User: How does this 80-residue minibinder sit on its target, a DUF2004 domain-containing protein from Bacteroidota?

Target sequence: MTIKHFEEIDLNNLSDYYSKEIKLNGNTVNVDLNFDSATLTESDVNNLNNVFNLLQDLLKNSLTWIQQDLRTGVDVQEYINFHLEDFFEEEPEEILVGTDKSLSNQDRFLQTLHVSRIGIYPSTKDNYVVMDYMTNEDLSNYILVINVKSDLNLNYITIES

Starting design: MKPPYVRIQRGDEDRLERLLALLEEFGAELVDIRPEGSDEPSFKDFTFEASGLPVHIRVLSPAFVERFKALAELLKEDAQ

Predicted starting complex, target first:
């Protein structure tokens, strides 16, 4: 048995960390595996492969979760306001460059978001996948983090730096 | 805006050492570790309190988690 995208891993000689860049929808995303055990069961490998088999669905769902949080939650709104009303209050166009000017500034800001990294933590059932959304990385080091359970449902959203 | 988590992950060795030193210098007190329990995950969220203000730290590396646990024990003993 092998791990999809990480077929080179010797499951009999497991390291604690593996990382590579994967092309997703024409974009390069850093994907990493974070192990805290020297061995994996067949079930562990199947769960990992399930993430990779459903990766496109996960990407699509994470955008939906971001939109839902903007409407009914607090974390995405705080992330946007932090950038538009605090950091770039005087020149919001600096971070909104290249976005559709017919949209509200909030919707323009959403257009700047992209997944920069996906971390997988197989021993952490509640935060099995950690997806890092970033705006323009030259302008902000704050991360909009989508924490995903092992069943690939949303746990919660955080802001990290 | 509530303070963001300070993320410490693989490759953050310099930030790790600086943060540990600051927590020790200011006599920070460990308030909470999440998650608790027997199945140690790959990462832990630490909440320290320094000068009455919370510092939330997300540690995404098992090796670095042990560093924060060790510091918390040291700081607990000094507070006694």
């Amino acid at each position: 048995m092998t791990i999809k995208h990480f077929e080179e891993i010797d499951l009999n000689n497991l390291s604690d960390y593996y990382s590579k860049e994967i092309k997703l929808n024409g974009n390069t995303v850093n994907v990493d595996l974070n192990f805290d055990s020297a061995t994996l069961t067949e079930s562990d490998v199947n769960n990992l492969n399930n993430v990779f088999n459903l990766l496109q669905d996960l990407l699509k769902n994470s955008l939906t979760w971001i939109q839902q949080d903007l409407r009914t939650g607090v974390d995405v709104q705080e992330y946007i306001n932090f950038h538009l009303e605090d950091f770039f209050e005087e020149e919001p166009e600096e971070i909104l460059v290249g976005t559709d000017k017919s949209l509200s500034n909030q919707d323009r800001f959403l257009q700047t978001l992209h997944v920069s990294r996906i971390g997988i933590y197989p021993s952490t059932k509640d935060n099995y996948v950690v997806m890092d959304y970033m705006t323009n990385e030259d302008l902000s080091n704050y991360i909009l983090v989508i924490n995903v359970k092992s069943d690939l449902n949303l746990n919660y959203i955080t802001i990290e730096s | 805006m509530k303070p963001p988590y300070v993320r410490i992950q693989r490759g953050d060795e310099d930030r790790l050492e600086r943060l540990l030193a600051l927590l020790e210098e200011f006599g920070a007190e460990l308030v909470d570790i999440r998650p608790e329990g027997s199945d140690e995950p790959s990462f832990k969220d630490f909440t320290f309190e320094a000068s009455g203000l919370p510092v939330h730290i997300r540690v995404l590396s098992p090796a670095f988690v042990e560093r924060f646990k060790a510091l918390a024990e040291l700081l607990k003993e000094d507070a006694q």

Model: The binder's first strand pairs with the target's last, through backbone hydrogen bonds from Tyr5 and Arg7. Binder Arg7 and Arg58 form salt bridges with acidic target residues, while binder Phe43 and Leu60 rest against target Tyr121. All structures and binding outcomes here come from computation, not measurement. Substitutions are always in the binder, and the partners they touch belong to the target.

User: The first variant combines Y5H, R7N, E40Y and F43Y. Tyr5 pairs with Ile159 and Ser161, Arg7 bridges to Asp132 and Glu160, Glu40 grazes Asp36 and Ser123, and Phe43 touches Tyr121, Thr124 and Asn127. What happens?

Model: It is predicted to bind far worse, with no reliable placement on the target. Asparagine cannot replace Arg7's salt bridges, a plausible cause, though the substitutions cannot be separated.

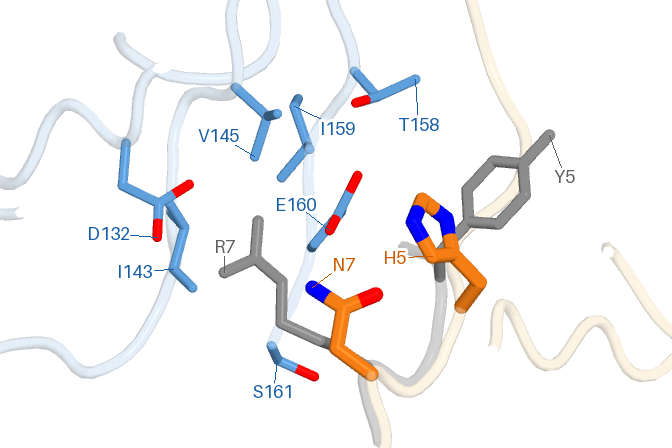
R7N and Y5H overlaid on the earlier pose near target Asp132, Ile159 and Glu160, with old side chains gray, new ones orange and target residues blue. The close-ups each come from a single predicted structure, whose polar contacts are dashed; the text counts only contacts that most of the models share.

User: What about P41L, S42N and R58Q? Pro41 touches Thr124, Ser42's backbone bonds to Asp36, and Arg58 hydrogen-bonds to Asn147 and Tyr156 while bridging to Glu160.

Model: Predicted affinity decreases sharply, and the docking becomes uncertain. Glutamine is shorter than arginine and uncharged, so it probably cannot hold that network together.

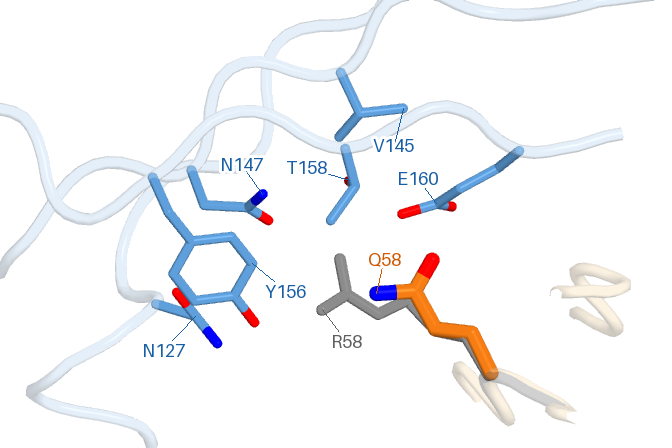
R58Q overlaid on the earlier pose, near target Asn147, Tyr156 and Glu160.

User: And Y5P, R7S, R10I and R15S? Tyr5 and Arg7 pair with the target's strand, Arg10 meets Asp16 and Tyr17, and Arg15 only brushes Ser161.

Model: Computed binding goes down steeply, leaving no trustworthy arrangement. Proline lacks the backbone NH used in strand pairing, and the charges behind Arg7's and Arg10's salt bridges are gone. Either could contribute.

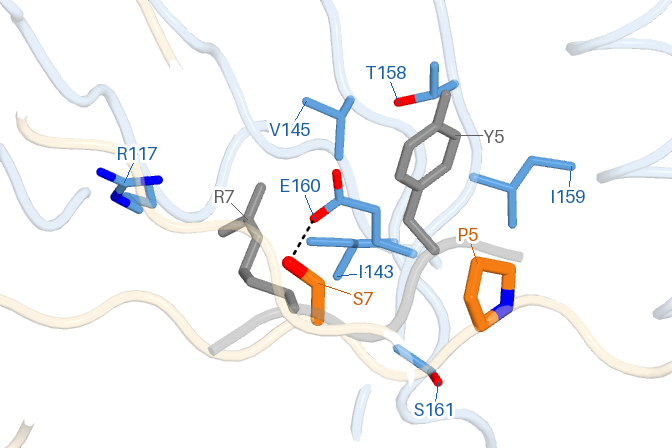
R7S and Y5P beside target Ile143, Ile159, Glu160 and Ser161.

User: How do P4V, R15F, L60E and P62E fare? Pro4 nestles against Tyr142, Ile159 and Glu160, and Leu60 against Tyr121. Arg15 skims Ser161, and Pro62 skims Asp36.

Model: The set is predicted to be very harmful, and no dependable complex forms. The new glutamates may be poorly suited to an aromatic patch flanked by acidic residues.

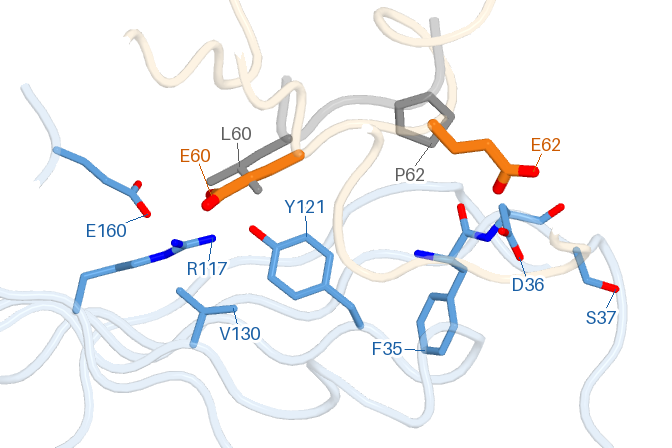
L60E and P62E overlaid on the earlier pose, near target Asp36, Tyr121 and Val130.

User: Consider R15Y, S42G, F43L and L60Y. Arg15 lies near Ser161, Ser42 bonds to Asp36, and Phe43 and Leu60 share Tyr121.

Model: Together they are predicted to be harmless, with binding about unchanged, so the starting design remains the current lead. Tyr60 covers Tyr121 and Val130 and hydrogen-bonds to Glu160. Leu43 touches Asn127 and makes a backbone bond to Thr124. However, Gly42 loses the Asp36 bond and Tyr15 has no lasting partner, so gains and losses may cancel.

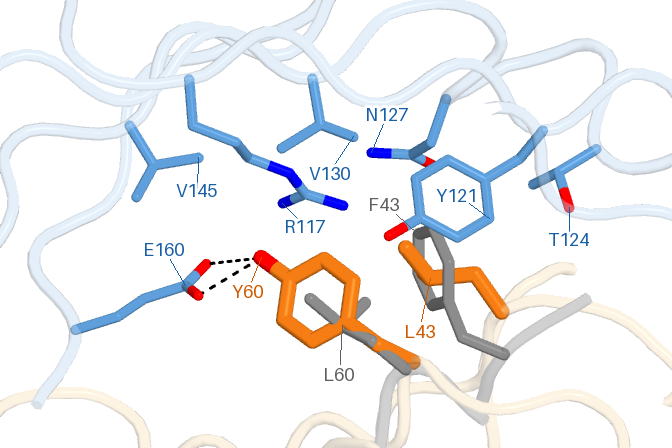
F43L and L60Y among target Tyr121, Thr124, Asn127, Val130 and Glu160.

User: What of Y5G, F43Y and L60V? Tyr5 pairs with the target's strand and leans on Glu160, while the other two contact Tyr121.

Model: This variant is predicted to bind much worse, and its position is unresolved. Glycine may loosen the pairing strand, and valine may be too short to cover Tyr121.

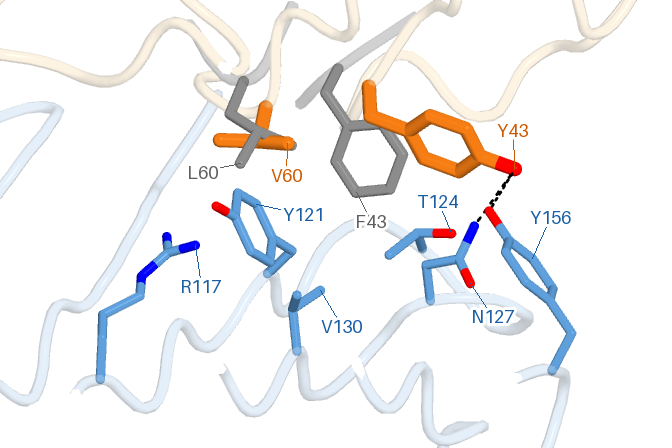
F43Y and L60V near target Tyr121, Asn127 and Val130.

User: Take R15F, E40D and L60Q. Arg15 and Glu40 make only glancing contacts, and Leu60 lies against Tyr121.

Model: There is a large decrease in predicted affinity, with no settled binding mode. A polar amide may cover Tyr121 poorly, but the other substitutions could matter as much.

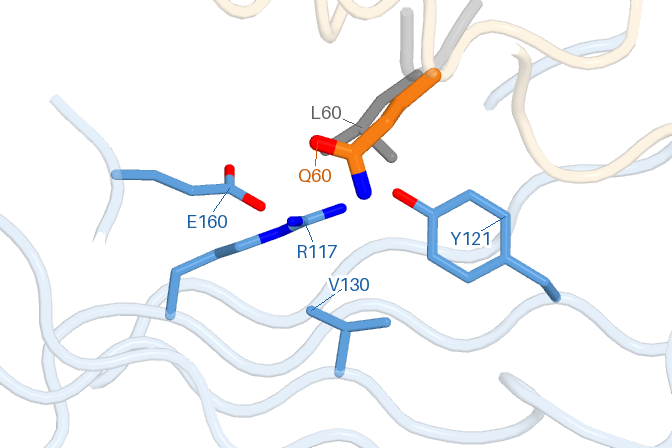
L60Q near target Tyr121, Val130 and Glu160.

User: How about Q9L, S42N and R58L? Gln9 grazes Arg117, Ser42 bonds to Asp36, and Arg58 links Asn147, Tyr156 and Glu160.

Model: Computed binding goes far down, and the binder cannot be placed with confidence. Leucine offers none of Arg58's polar bonds, although S42N also recurs from an earlier unfavorable variant.

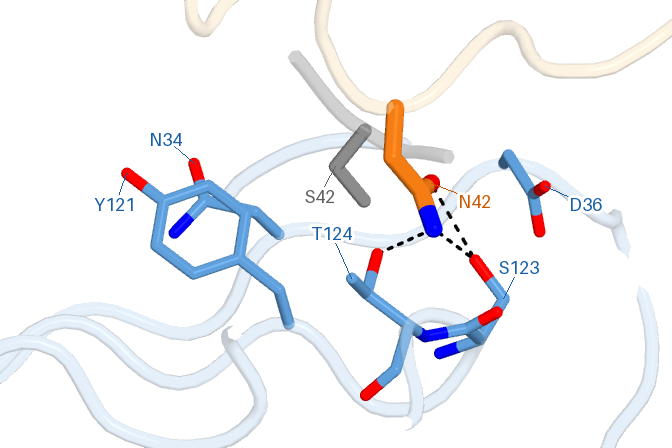
S42N near target Asp36, Ser123 and Thr124.

User: What follows from R7M, S42P, F43K and L60A? Arg7 bridges to Asp132 and Glu160, Ser42 bonds to Asp36, and Phe43 and Leu60 cover Tyr121.

Model: The combination is predicted to be severely harmful, giving no credible docking. Methionine keeps much of arginine's length without its charge, and Tyr121 loses large hydrophobic partners, so both regions probably suffer.

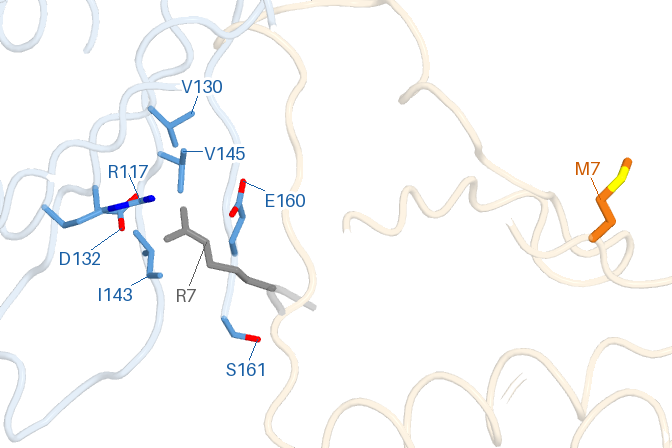
R7M overlaid on the earlier pose, near target Asp132, Ile143 and Glu160.

User: And R15L alone? Arg15, in the first helix, hardly reaches Ser161.

Model: It is predicted to bind far worse, without a reliable pose. So light a contact does not explain this, especially since tyrosine here is tolerated in combination. It also cautions against blaming other substitutions in the unfavorable variants that change Arg15.

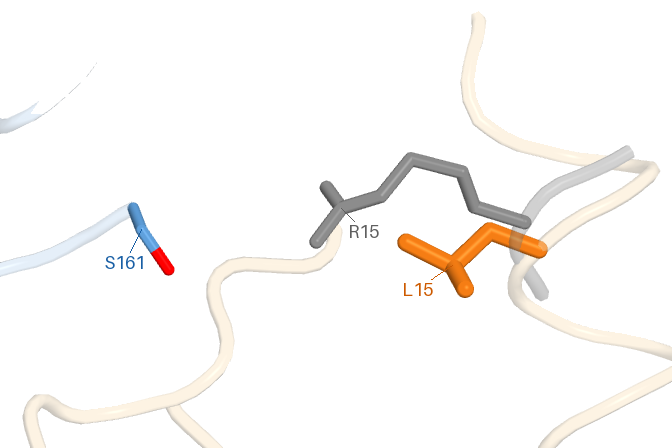
R15L beside target Ser161.

User: What does F43I do alone? Phe43 sits in the third strand, touching Tyr121, Thr124 and Asn127.

Model: Predicted affinity increases, and this becomes the current lead. Ile43 keeps only the Tyr121 contact. Binder Ser42 gains a hydrogen bond to Asp36, though binder Glu40 approaches the like-charged Asp126. A compact, beta-branched side chain may suit the strand and let the neighboring loop settle.

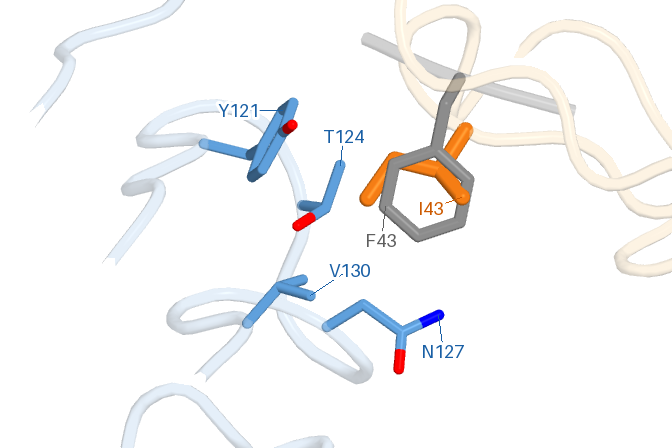
F43I near target Tyr121, Thr124, Asn127 and Val130.

User: On that lead, what about Y5M, R10H and D45E? Tyr5 now makes just its backbone bonds, Arg10 bridges to Asp16 and touches Tyr17, and Asp45 skims Tyr156.

Model: The variant is predicted to bind better, so all three carry forward. Met5 keeps the strand pairing and adds contact with Thr158 and Glu160. His10 stays against Tyr17 without the salt bridge, and Glu45 hydrogen-bonds to Tyr156, probably thanks to its extra reach. No substitution can take sole credit.

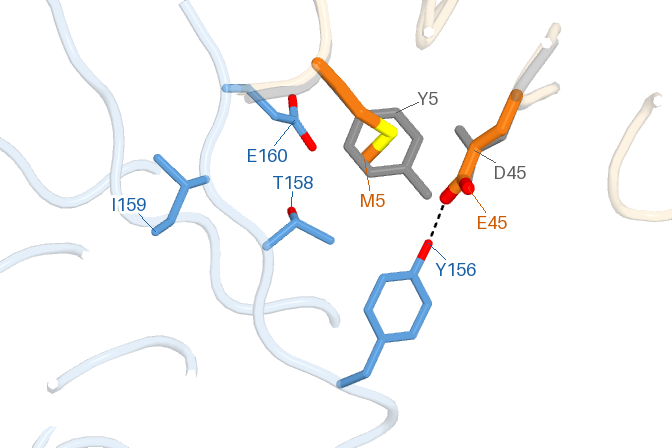
Y5M and D45E near target Tyr156, Thr158 and Glu160.

User: Now M5F, D39A, I43N and R58E? Met5 lies along Thr158 and Glu160, Asp39 brushes Ser123, Ile43 touches Tyr121, and Arg58 bonds to Asn147, Tyr156 and Glu160.

Model: Computed binding goes down a long way. Glu58 puts a negative charge beside Glu160, Asn43 only grazes Tyr121, and Ala39 has no stable partner. Phe5 preserves the strand pairing, so charge repulsion and weaker hydrophobic contact are the likelier causes.

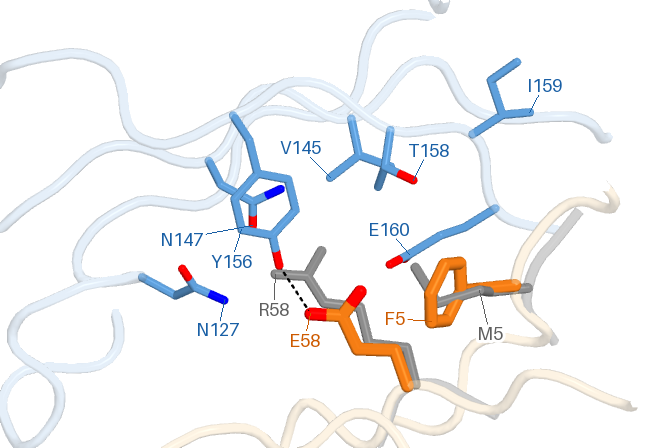
R58E and M5F near target Asn147, Tyr156, Thr158 and Glu160.

User: What about F26R, F64L, E66R and F68M? All lie in helices, and none consistently touches the target.

Model: They are predicted to be helpful and join the current lead. The new residues also stay clear of the target. Binder Pro62 gains contact with Asn34 and Phe35, while Met5 loses its side-chain contacts and Ser42 its hydrogen bond to Asp36. Helix repacking or added positive charge might help, but the contacts do not settle the reason.

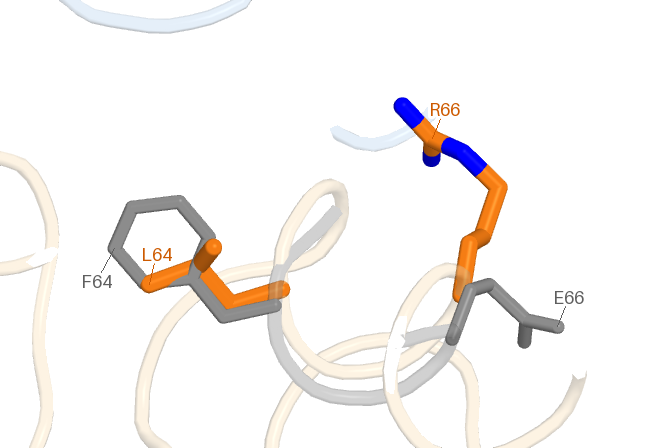
E66R and F64L, with no target residue close enough to be drawn.

User: How do P4E, P41R and R58G compare? Pro4 rests against Tyr142, Ile159 and Glu160, Pro41 against Asp36 and Ser123, and Arg58 keeps its polar network.

Model: Predicted affinity decreases greatly. Glu4 hydrogen-bonds to Ser161 but gives up proline's packing, Arg41 merely skims Asp36 and Thr124, and Gly58 loses contact. Binder Glu40 also leaves Thr124. The new bonds apparently cannot offset these losses.

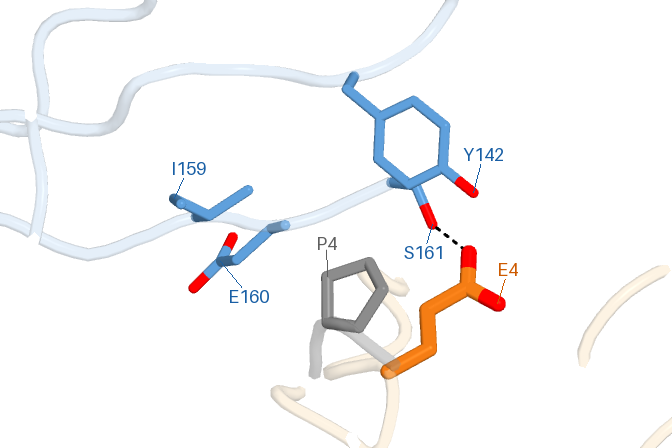
P4E near target Tyr142, Ile159, Glu160 and Ser161.

User: And R7L, H10F, E40L and S42K? Arg7 bridges to Asp132 and Glu160, His10 touches Tyr17, Glu40 hydrogen-bonds to Thr124, and Ser42 makes only light contacts.

Model: This set is predicted to be strongly harmful, with no convincing placement. Leucines cannot supply the polar bonds of Arg7 or Glu40, which may explain it.

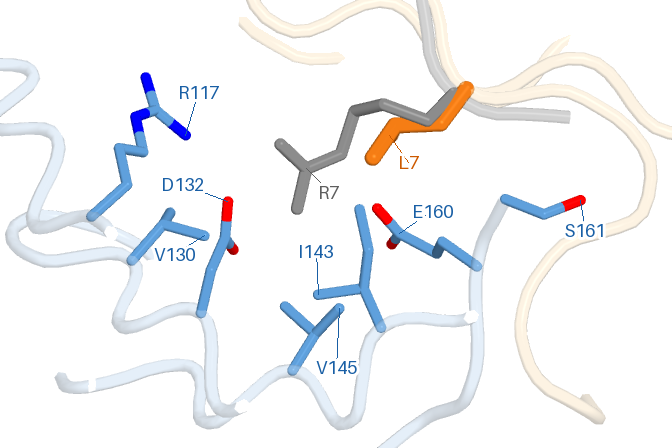
R7L overlaid on the earlier pose, near target Asp132, Ile143 and Glu160.

User: What happens with R7N, H10Y and R58T? Both arginines bridge to Glu160, and His10 sits against Tyr17.

Model: It is predicted to bind much worse, and the docking is again indeterminate. Removing both positive charges probably leaves the target's acidic patch without a partner.

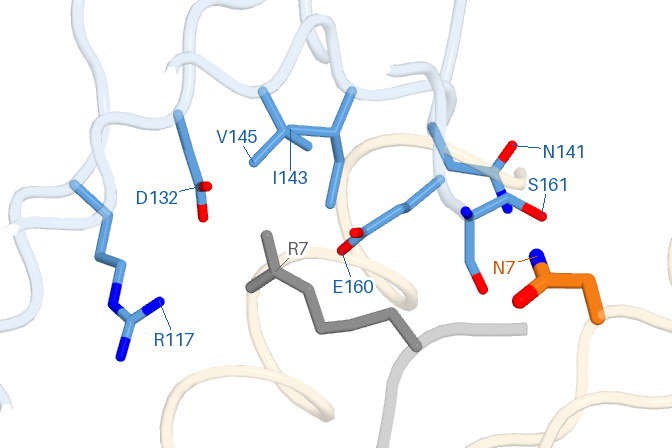
R7N overlaid on the earlier pose, near target Arg117, Asp132 and Glu160.

User: Which design is best overall?

Model: It is the current lead, carrying Y5M, R10H, F26R, F43I, D45E, F64L, E66R and F68M. It is predicted to bind far better than the start, with a confidently modelled interface.

Final design: MKPPMVRIQHGDEDRLERLLALLEERGAELVDIRPEGSDEPSIKEFTFEASGLPVHIRVLSPALVRRMKALAELLKEDAQ

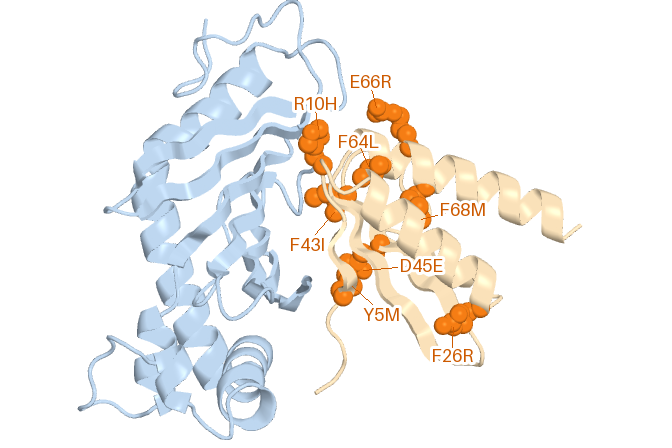
The whole final complex, with the target pale blue, the binder pale orange and side chains that differ from the start as orange spheres.

User: What does this target want from a binder?

Model: The predictions favor a strand that pairs with the target's C-terminal end through binder positions 5 and 7, with Pro4 tucked against Tyr142 and Ile159. They favor long, positive side chains around Glu160: Arg7 also reaches Asp132, and Arg58 reaches Asn147 and Tyr156. Every variant replacing either arginine fares far worse, though always alongside other substitutions.

Target Tyr121 appears to want hydrophobic cover, from isoleucine at 43, the only gain isolated to one substitution, and leucine or possibly tyrosine at 60. Around the edges, binder His10 meets Tyr17, Glu40 bonds to Thr124, and Pro62 rests on Asn34, Phe35 and Asp36. Arg15, which ends up bonded to Ser161's backbone, is best retained, since leucine there is predicted to be very harmful on its own.

With the caveat that they come from combined substitutions, the predictions disfavor proline or glycine at 5, a negative charge at 58, and small or strongly polar side chains facing Tyr121.